# Editing a nanobody against a Pseudomonas DUF427 protein

The target was a DUF427 domain-containing protein from Pseudomonas sp. Bc-h, and the sequence used may represent a single domain of it. The modelled site spanned strands and loops rich in tyrosine and histidine.

Target sequence: MKIPGPDHPITISPLKGRVTVQFKGVQVAQSDKALELKEAQYPAVIYVPRSDISIEHYVRTEHRTHCPYKGDASYFSLTADGQSAENAVWTYEEAYPSVKEIEGHVAFYPDKVTLKVH

Starting nanobody (VHH): QVQLQESGGGLVQAGGSLRLSCAASGSISSIKGMGWYRQAPGKEREQVAGIASDGSTSYADSVKGRFTISRDNDTVYLQMNSLKPEDTAVYYCAAGLRYIPPGGFEPDYWGQGTQVTVSS

In silico complex, binder last:
């Protein structure tokens, strides 16, 4: 819908290093191919390829959000060791053209997981 | 300082509609997100819908497709259609000074609430 520009810039670049993501002490993702998305004044977001997640810990939900610059986000809850975090993970299945690179990737809310870059 | 004033609550039969309004005043240029929460008796307050300054929106799964959030300047609206008895609650407007995409904002300010009662 809206196109990124000087008043709302979006940049996507390869993240240097290895990313690990843990939920309640259980590793749920590891990637050497993560992306970093920087958007306007928001904190940077790390996007991890879906091929690099430990899928058994992810449960798709019906939750959706809409961004006029990125499109509609779909969600997963995380589960491990009988614990869960509802809608802790998002993905853009059909991202808008300006951010197409994040298709096939997931991202995590920072208060729901421990994400480290090595 | 931000002040929030809700209006539009009331009694409605199941299947009916209501439109809630929330007018913000004070330091409104600092607001990055506004939205609606609700609290039924004996339950925790839950997010119903949110809208960010960049136009991003989010909805609770239980209201998706029935409720629509919108913003016009300093006023945020919640159009509630196909109301169910389960929607009975006090509805609170909330505003946040930070928005972390996607979806939510952290509430910093609350309105006093408006009662919505849906009879069967």
């Amino acid at each position: 819908m809206k196109i990124p520009g000087p008043d709302h810039p979006i940049t996507i670049s390869p993240l240097k290093g290895r990313v690990t993501v843990q939920f309640k002490g259980v590793q749920v993702a590891q990637s050497d191919k993560a992306l970093e998305l920087k958007e306007a004044q928001y904190p940077a977001v790390i996007y991890v390829p879906r091929s690099d997640i430990s899928i058994e810990h992810y449960v798709r939900t019906e939750h959706r959000t809409h961004c006029p610059y990125k499109g509609d986000a779909s969600y997963f809850s995380l589960t491990a060791d009988g614990q869960s975090a509802e809608n802790a993970v998002w993905t853009y299945e059909e991202a808008y053209p300006s951010v197409k690179e994040i298709e096939g990737h997931v991202a995590f809310y920072p208060d729901k997981v421990t994400l480290k870059v090595h | 300082q931000v002040q929030l004033q809700e209006s539009g609550g009331g009694l409605v039969q199941a299947g009916g509609s209501l439109r809630l309004s929330c007018a913000a005043s004070g330091s409104i240029s600092s607001i990055k997100g506004m939205g609606w929460y609700r609290q039924a008796p004996g339950k925790e307050r839950e997010q119903v819908a949110g809208i960010a300054s960049d136009g991003s929106t989010s909805y609770a799964d239980s209201v998706k497709g029935r409720f629509t959030i919108s913003r016009d300047n300093d006023t945020v609206y919640l159009q509630m259609n196909s109301l169910k008895p389960e929607d009975t609650a006090v509805y609170y407007c909330a505003a946040g000074l930070r928005y972390i995409p996607p979806g939510g904002f952290e509430p910093d300010y609350w309105g006093q609430g408006t009662q919505v009662t849906v009879s069967s």

All structures and effects on binding described here were computed, not measured. Residues are numbered sequentially along each chain, without an antibody numbering scheme.

In the starting model, the binder's CDR3 loop rested on aromatic side chains: Tyr99 and Pro101 lay against target Tyr42, and Pro102 against target Trp90 and Tyr109. In CDR2, Asp54 met target His8 and Tyr42, Thr57 formed a backbone-to-backbone hydrogen bond with target His66, and Ser58 sat against target Thr65. From the framework, Asp61 hydrogen-bonded to target His63, and Lys64 to the backbone of target Glu62.

Each variant was made from the incumbent, the best design up to that point, and compared with it.

## P101L

Replacing the binder's Pro101 with leucine sharply decreased predicted affinity. This CDR3 proline had lain against target Tyr42, whereas the variant could not be placed reliably on the target. Proline restricts the backbone and offers a compact ring that suits an aromatic surface. Leucine is also hydrophobic, but may have supplied neither the shape nor the stiffness. The starting design remained the incumbent.

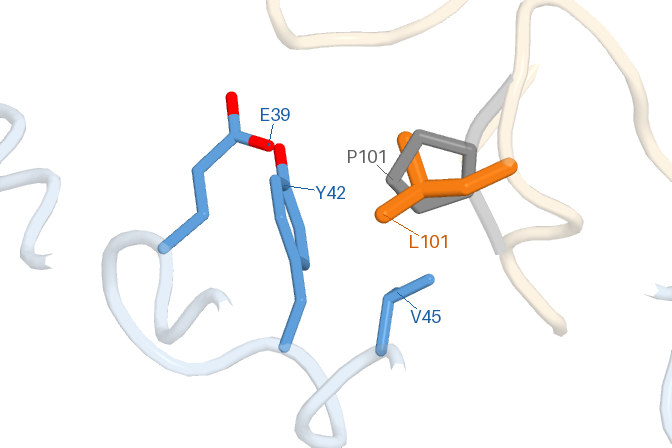
P101L, with the old side chain in gray, the new one in orange, and target Glu39, Tyr42 and Val45 in blue. Each close-up shows one of several predicted models, with close polar atoms joined by dashes; the text counts only contacts that most of the models share.

## P102Y

With tyrosine in place of CDR3 Pro102, the nanobody was predicted to bind much more weakly. The proline had nestled against target Trp90 and Tyr109, its backbone accepting a hydrogen bond from the latter. No dependable complex emerged for the variant, which was dropped. An aromatic patch does not necessarily have room for another aromatic ring, and the loop may also have needed proline's constraint.

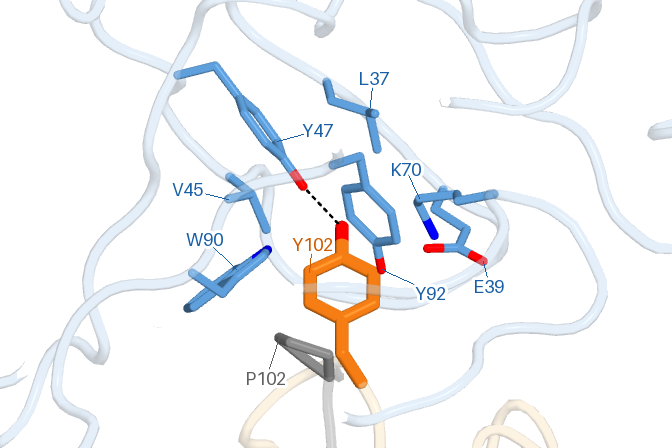
P102Y among target residues including Tyr47, Trp90 and Tyr92.

## Y99L

The Y99L edit, also in CDR3, brought a large decrease in predicted affinity. Binder Tyr99 had shared target Tyr42 with Pro101, and with leucine the binding geometry became uncertain. A broad, flat ring plausibly covered the target tyrosine better than a branched aliphatic chain could. Tyr99 stayed.

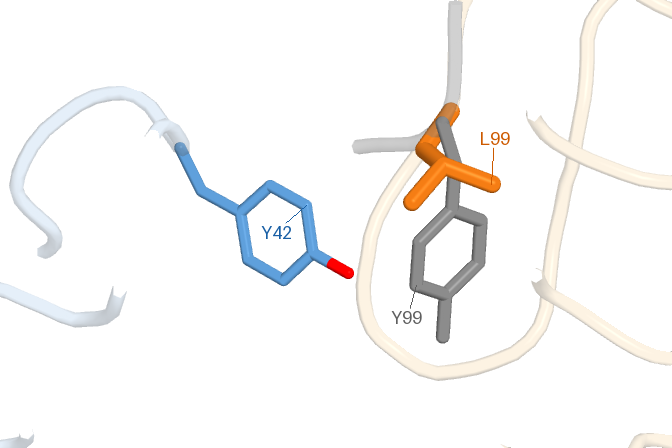
Y99L beside target Tyr42.

## D54G

Predicted affinity fell steeply when CDR2 Asp54 became glycine. The aspartate had touched target His8 and hydrogen-bonded to target Tyr42, although it also sat near the negative charge of target Glu39. Glycine removed the whole side chain and left no trustworthy pose. The useful contacts probably outweighed any repulsion, though added backbone flexibility could also have hurt. Asp54 was retained.

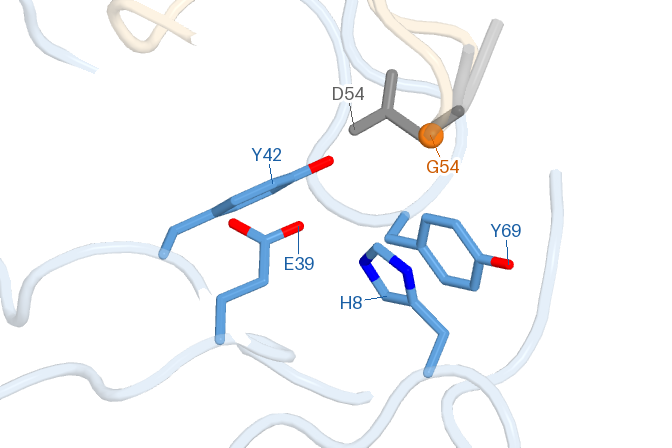
D54G with target His8, Glu39, Tyr42 and Tyr69.

## S58L

The variant carrying leucine at CDR2 position 58 was predicted to bind far more weakly and was set aside. Ser58 had rested against target Thr65, but the leucine variant found no well-defined placement. Because neighboring binder Thr57 bonded directly to the target backbone, the chains ran close together here, perhaps too close for leucine.

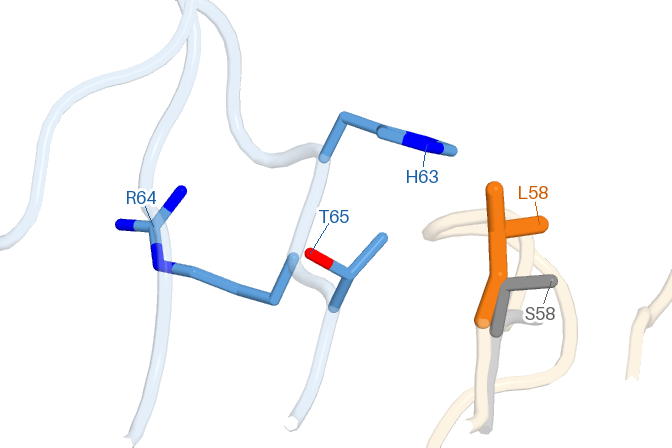
S58L next to target His63, Arg64 and Thr65.

## S53R

Changing CDR2 Ser53 to arginine increased predicted affinity. Neither residue made a persistent contact with the target, so the contacts did not explain the gain. One untested possibility is that a positive charge beside binder Asp54 eased its approach to target Glu39. This variant became the incumbent, and S53R was carried forward.

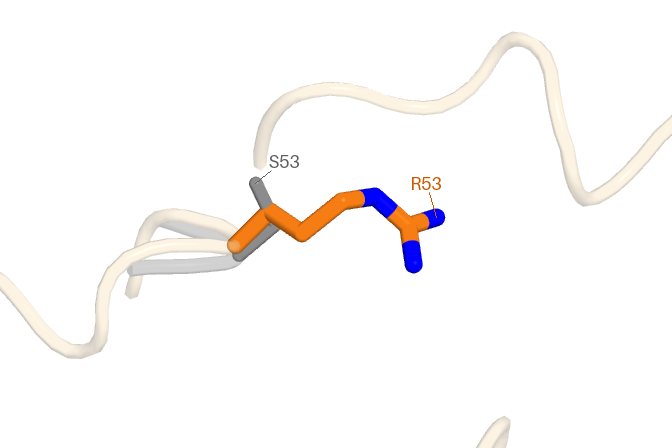
S53R, with no target residue near enough to be drawn.

## P102R

Arginine at binder position 102 greatly decreased predicted affinity relative to the new incumbent. Proline's fit against target Trp90 and Tyr109 gave way to an unresolved binding mode. A long, charged side chain is chemically very different from tyrosine, so their shared outcome suggested that losing proline was itself the problem. The edit was discarded.

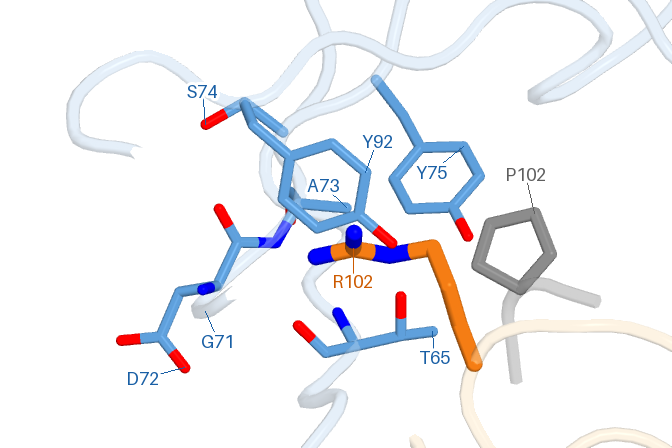
P102R laid onto the earlier design's pose, with target residues including Thr65, Asp72, Tyr75 and Tyr92.

## P102I

The P102I variant was likewise predicted to bind much more weakly. Isoleucine kept the hydrophobic character of the residue that had faced target Trp90 and Tyr109, yet produced no convincing complex. Hydrophobicity alone therefore seemed insufficient, pointing again to proline's ring shape or its hold on the backbone. The incumbent kept Pro102.

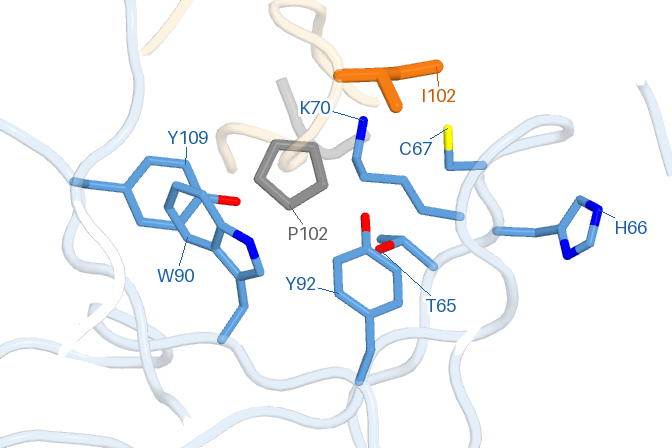
P102I with target residues including Cys67, Trp90, Tyr92 and Tyr109.

## S58Y

Putting tyrosine at binder position 58 caused a large drop in predicted affinity. In the incumbent, Ser58 only grazed target Thr65, and the variant could not be positioned with any certainty. A light contact need not mean there is space to fill, and the ring probably crowded the target strand. The edit was not kept.

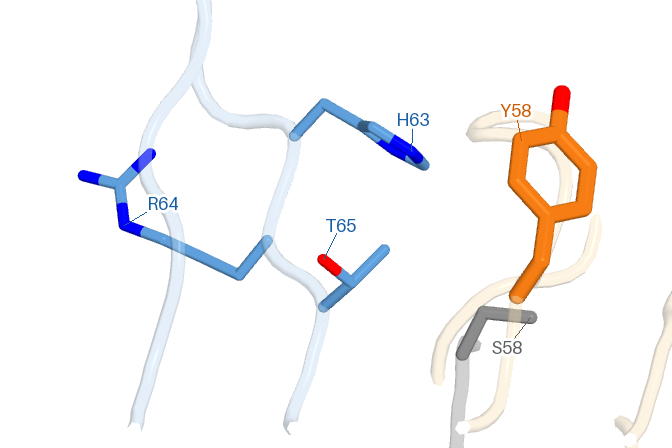
S58Y alongside target His63, Arg64 and Thr65.

## S58H

With histidine replacing Ser58, the binder was again predicted to bind far more weakly. Serine's glancing contact with target Thr65 was exchanged for an uncertain pose. Histidine is smaller than tyrosine and more polar than leucine, which made excess bulk the simplest explanation common to all three. The incumbent stood.

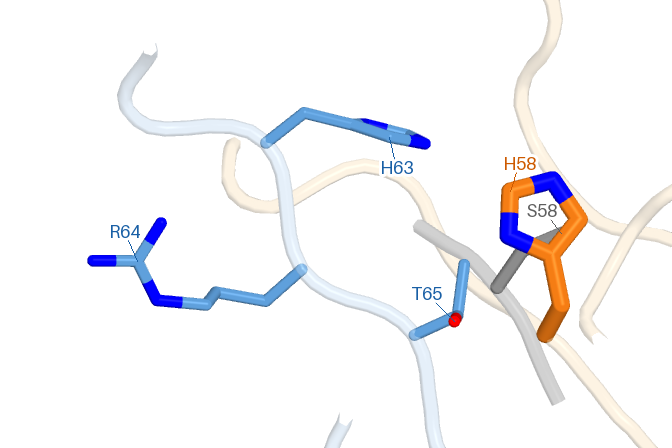
S58H near target His63, Arg64 and Thr65.

## G103R

Predicted affinity decreased markedly with the CDR3 edit G103R. Gly103 had only brushed target Thr65, while the arginine lay against target Tyr109 and formed a salt bridge with target Asp111. However, binder Pro102 lost its backbone hydrogen bond to target Tyr109. The attractive new contacts apparently came at the cost of the loop's original seating, which is why an edit's neighbors deserve inspection too. Gly103 was retained.

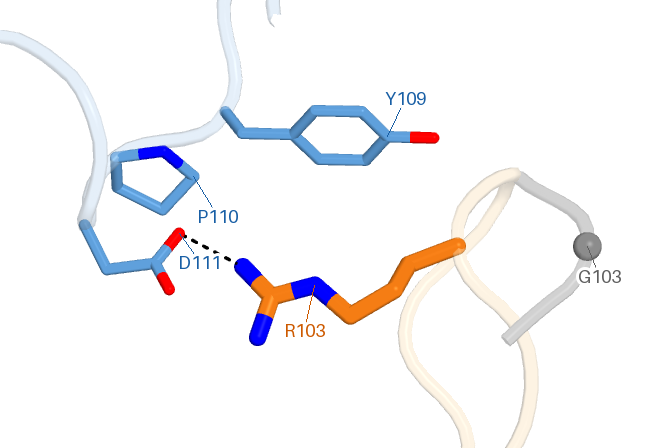
G103R, with the old binder laid onto the new pose beside target Tyr109, Pro110 and Asp111.

## S56W

Exchanging CDR2 Ser56 for tryptophan gave a variant predicted to bind much more weakly. The serine had lightly touched target His66, Cys67 and Pro68, and no reliable arrangement was found with tryptophan. Its large ring may have interfered with the adjacent backbone pairing at binder Thr57. The variant was dropped.

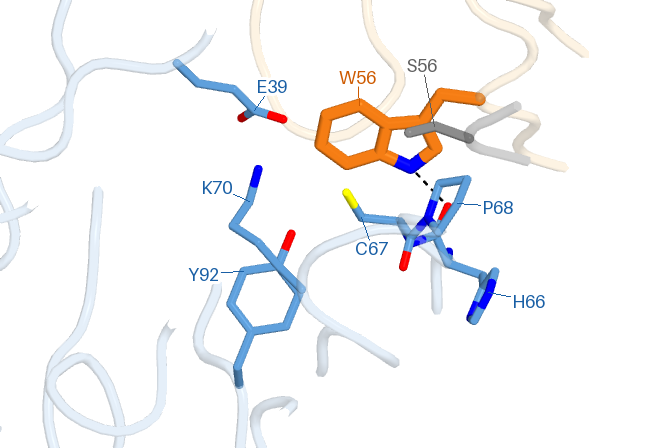
S56W with target residues including His66, Cys67 and Pro68.

## G103P

Proline in place of binder Gly103 lowered predicted affinity substantially. Glycine had made only a marginal contact with target Thr65, yet the variant had no secure pose. Glycine can adopt backbone angles that other residues disfavor, and both this result and G103R fitted the idea that CDR3 needed that freedom. The incumbent was unchanged.

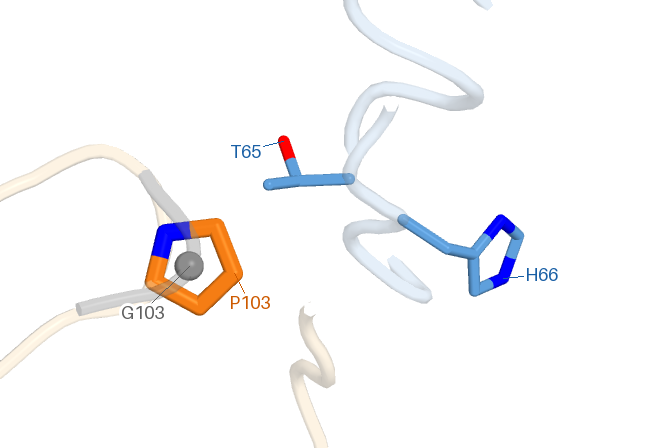
G103P beside target Thr65 and His66.

## G33A

With alanine replacing Gly33 in CDR1, the nanobody was predicted to bind more tightly. Position 33 had no lasting target contact before or after, so the interface offered no direct explanation. The added methyl group might have steadied the binder's backbone or improved its internal packing. This variant, carrying both S53R and G33A, became the incumbent.

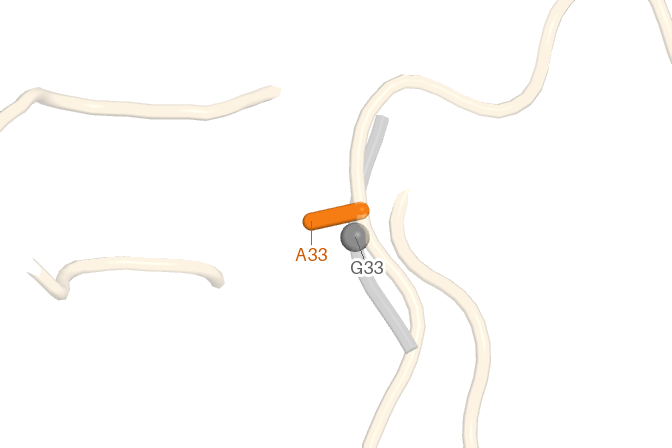
G33A, with no target residue close enough to appear.

## S58D

The S58D edit left predicted affinity essentially unchanged. Aspartate preserved the contact that binder Ser58 made with target Thr65 and added a hydrogen bond to target His63. A short polar side chain thus seemed to fit where bulkier ones had not, although those were tried on earlier incumbents. The cost of stripping water from the charge may have cancelled the new bond. The edit was not carried forward.

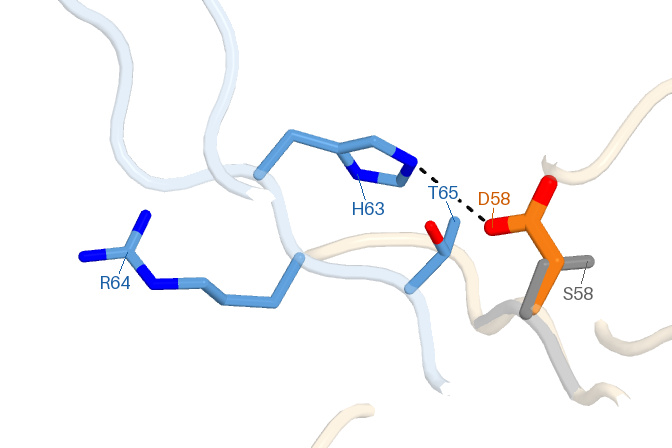
S58D with target His63, Arg64 and Thr65.

## S56D

Aspartate at binder position 56 produced a steep decrease in predicted affinity. Where serine had skimmed target His66, Cys67 and Pro68, aspartate settled against Cys67, and contacts shifted elsewhere. Binder Asp61 lost its hydrogen bond to target His63 and leaned on target Glu62 instead. In CDR3, Ile100 gained contact with target Pro110, while Pro102 traded its packing against target Tyr109 for target Ala73. Accommodating the charged group may have nudged the whole nanobody into a poorer position. Ser56 stayed.

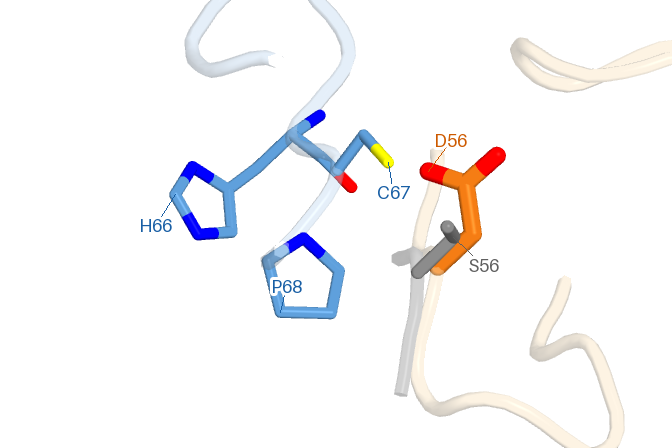
S56D next to target His66, Cys67 and Pro68.

## The final design

The best design combined G33A and S53R. It was predicted to bind far more tightly than the starting nanobody, with a confidently modelled interface that retained the original contacts.

Final sequence: QVQLQESGGGLVQAGGSLRLSCAASGSISSIKAMGWYRQAPGKEREQVAGIARDGSTSYADSVKGRFTISRDNDTVYLQMNSLKPEDTAVYYCAAGLRYIPPGGFEPDYWGQGTQVTVSS

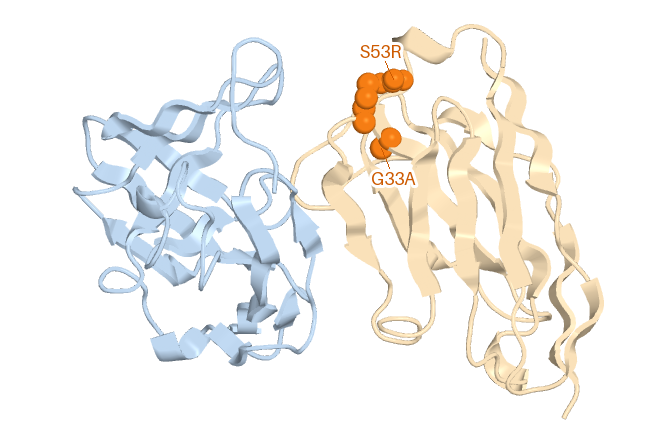
The final complex, with the target in pale blue, the binder in pale orange, and the side chains introduced by G33A and S53R as orange spheres.

## What this target wants from a binder

The predictions favored a CDR3 that presented rings to the target's aromatic residues: Tyr99 and Pro101 against target Tyr42, and Pro102 against target Trp90 and Tyr109, followed by a flexible Gly103. Aromatic, aliphatic and charged replacements for Pro102 all fared poorly.

In CDR2, they favored short polar side chains: Asp54 to reach target His8 and Tyr42, serine at position 56, and serine or aspartate at 58. Binder Thr57, Asp61 and Lys64 supplied hydrogen bonds to the target stretch from Glu62 to His66, although no edit tested their importance.

The edits to avoid, by these predictions, were bulk at binder positions 56 and 58, negative charge at 56, removal of the Asp54 side chain, and replacement of Tyr99, Pro101, Pro102 or Gly103. Predicted affinity increased only with Ala33 and Arg53, which made no steady contact with the target and left the existing interface intact.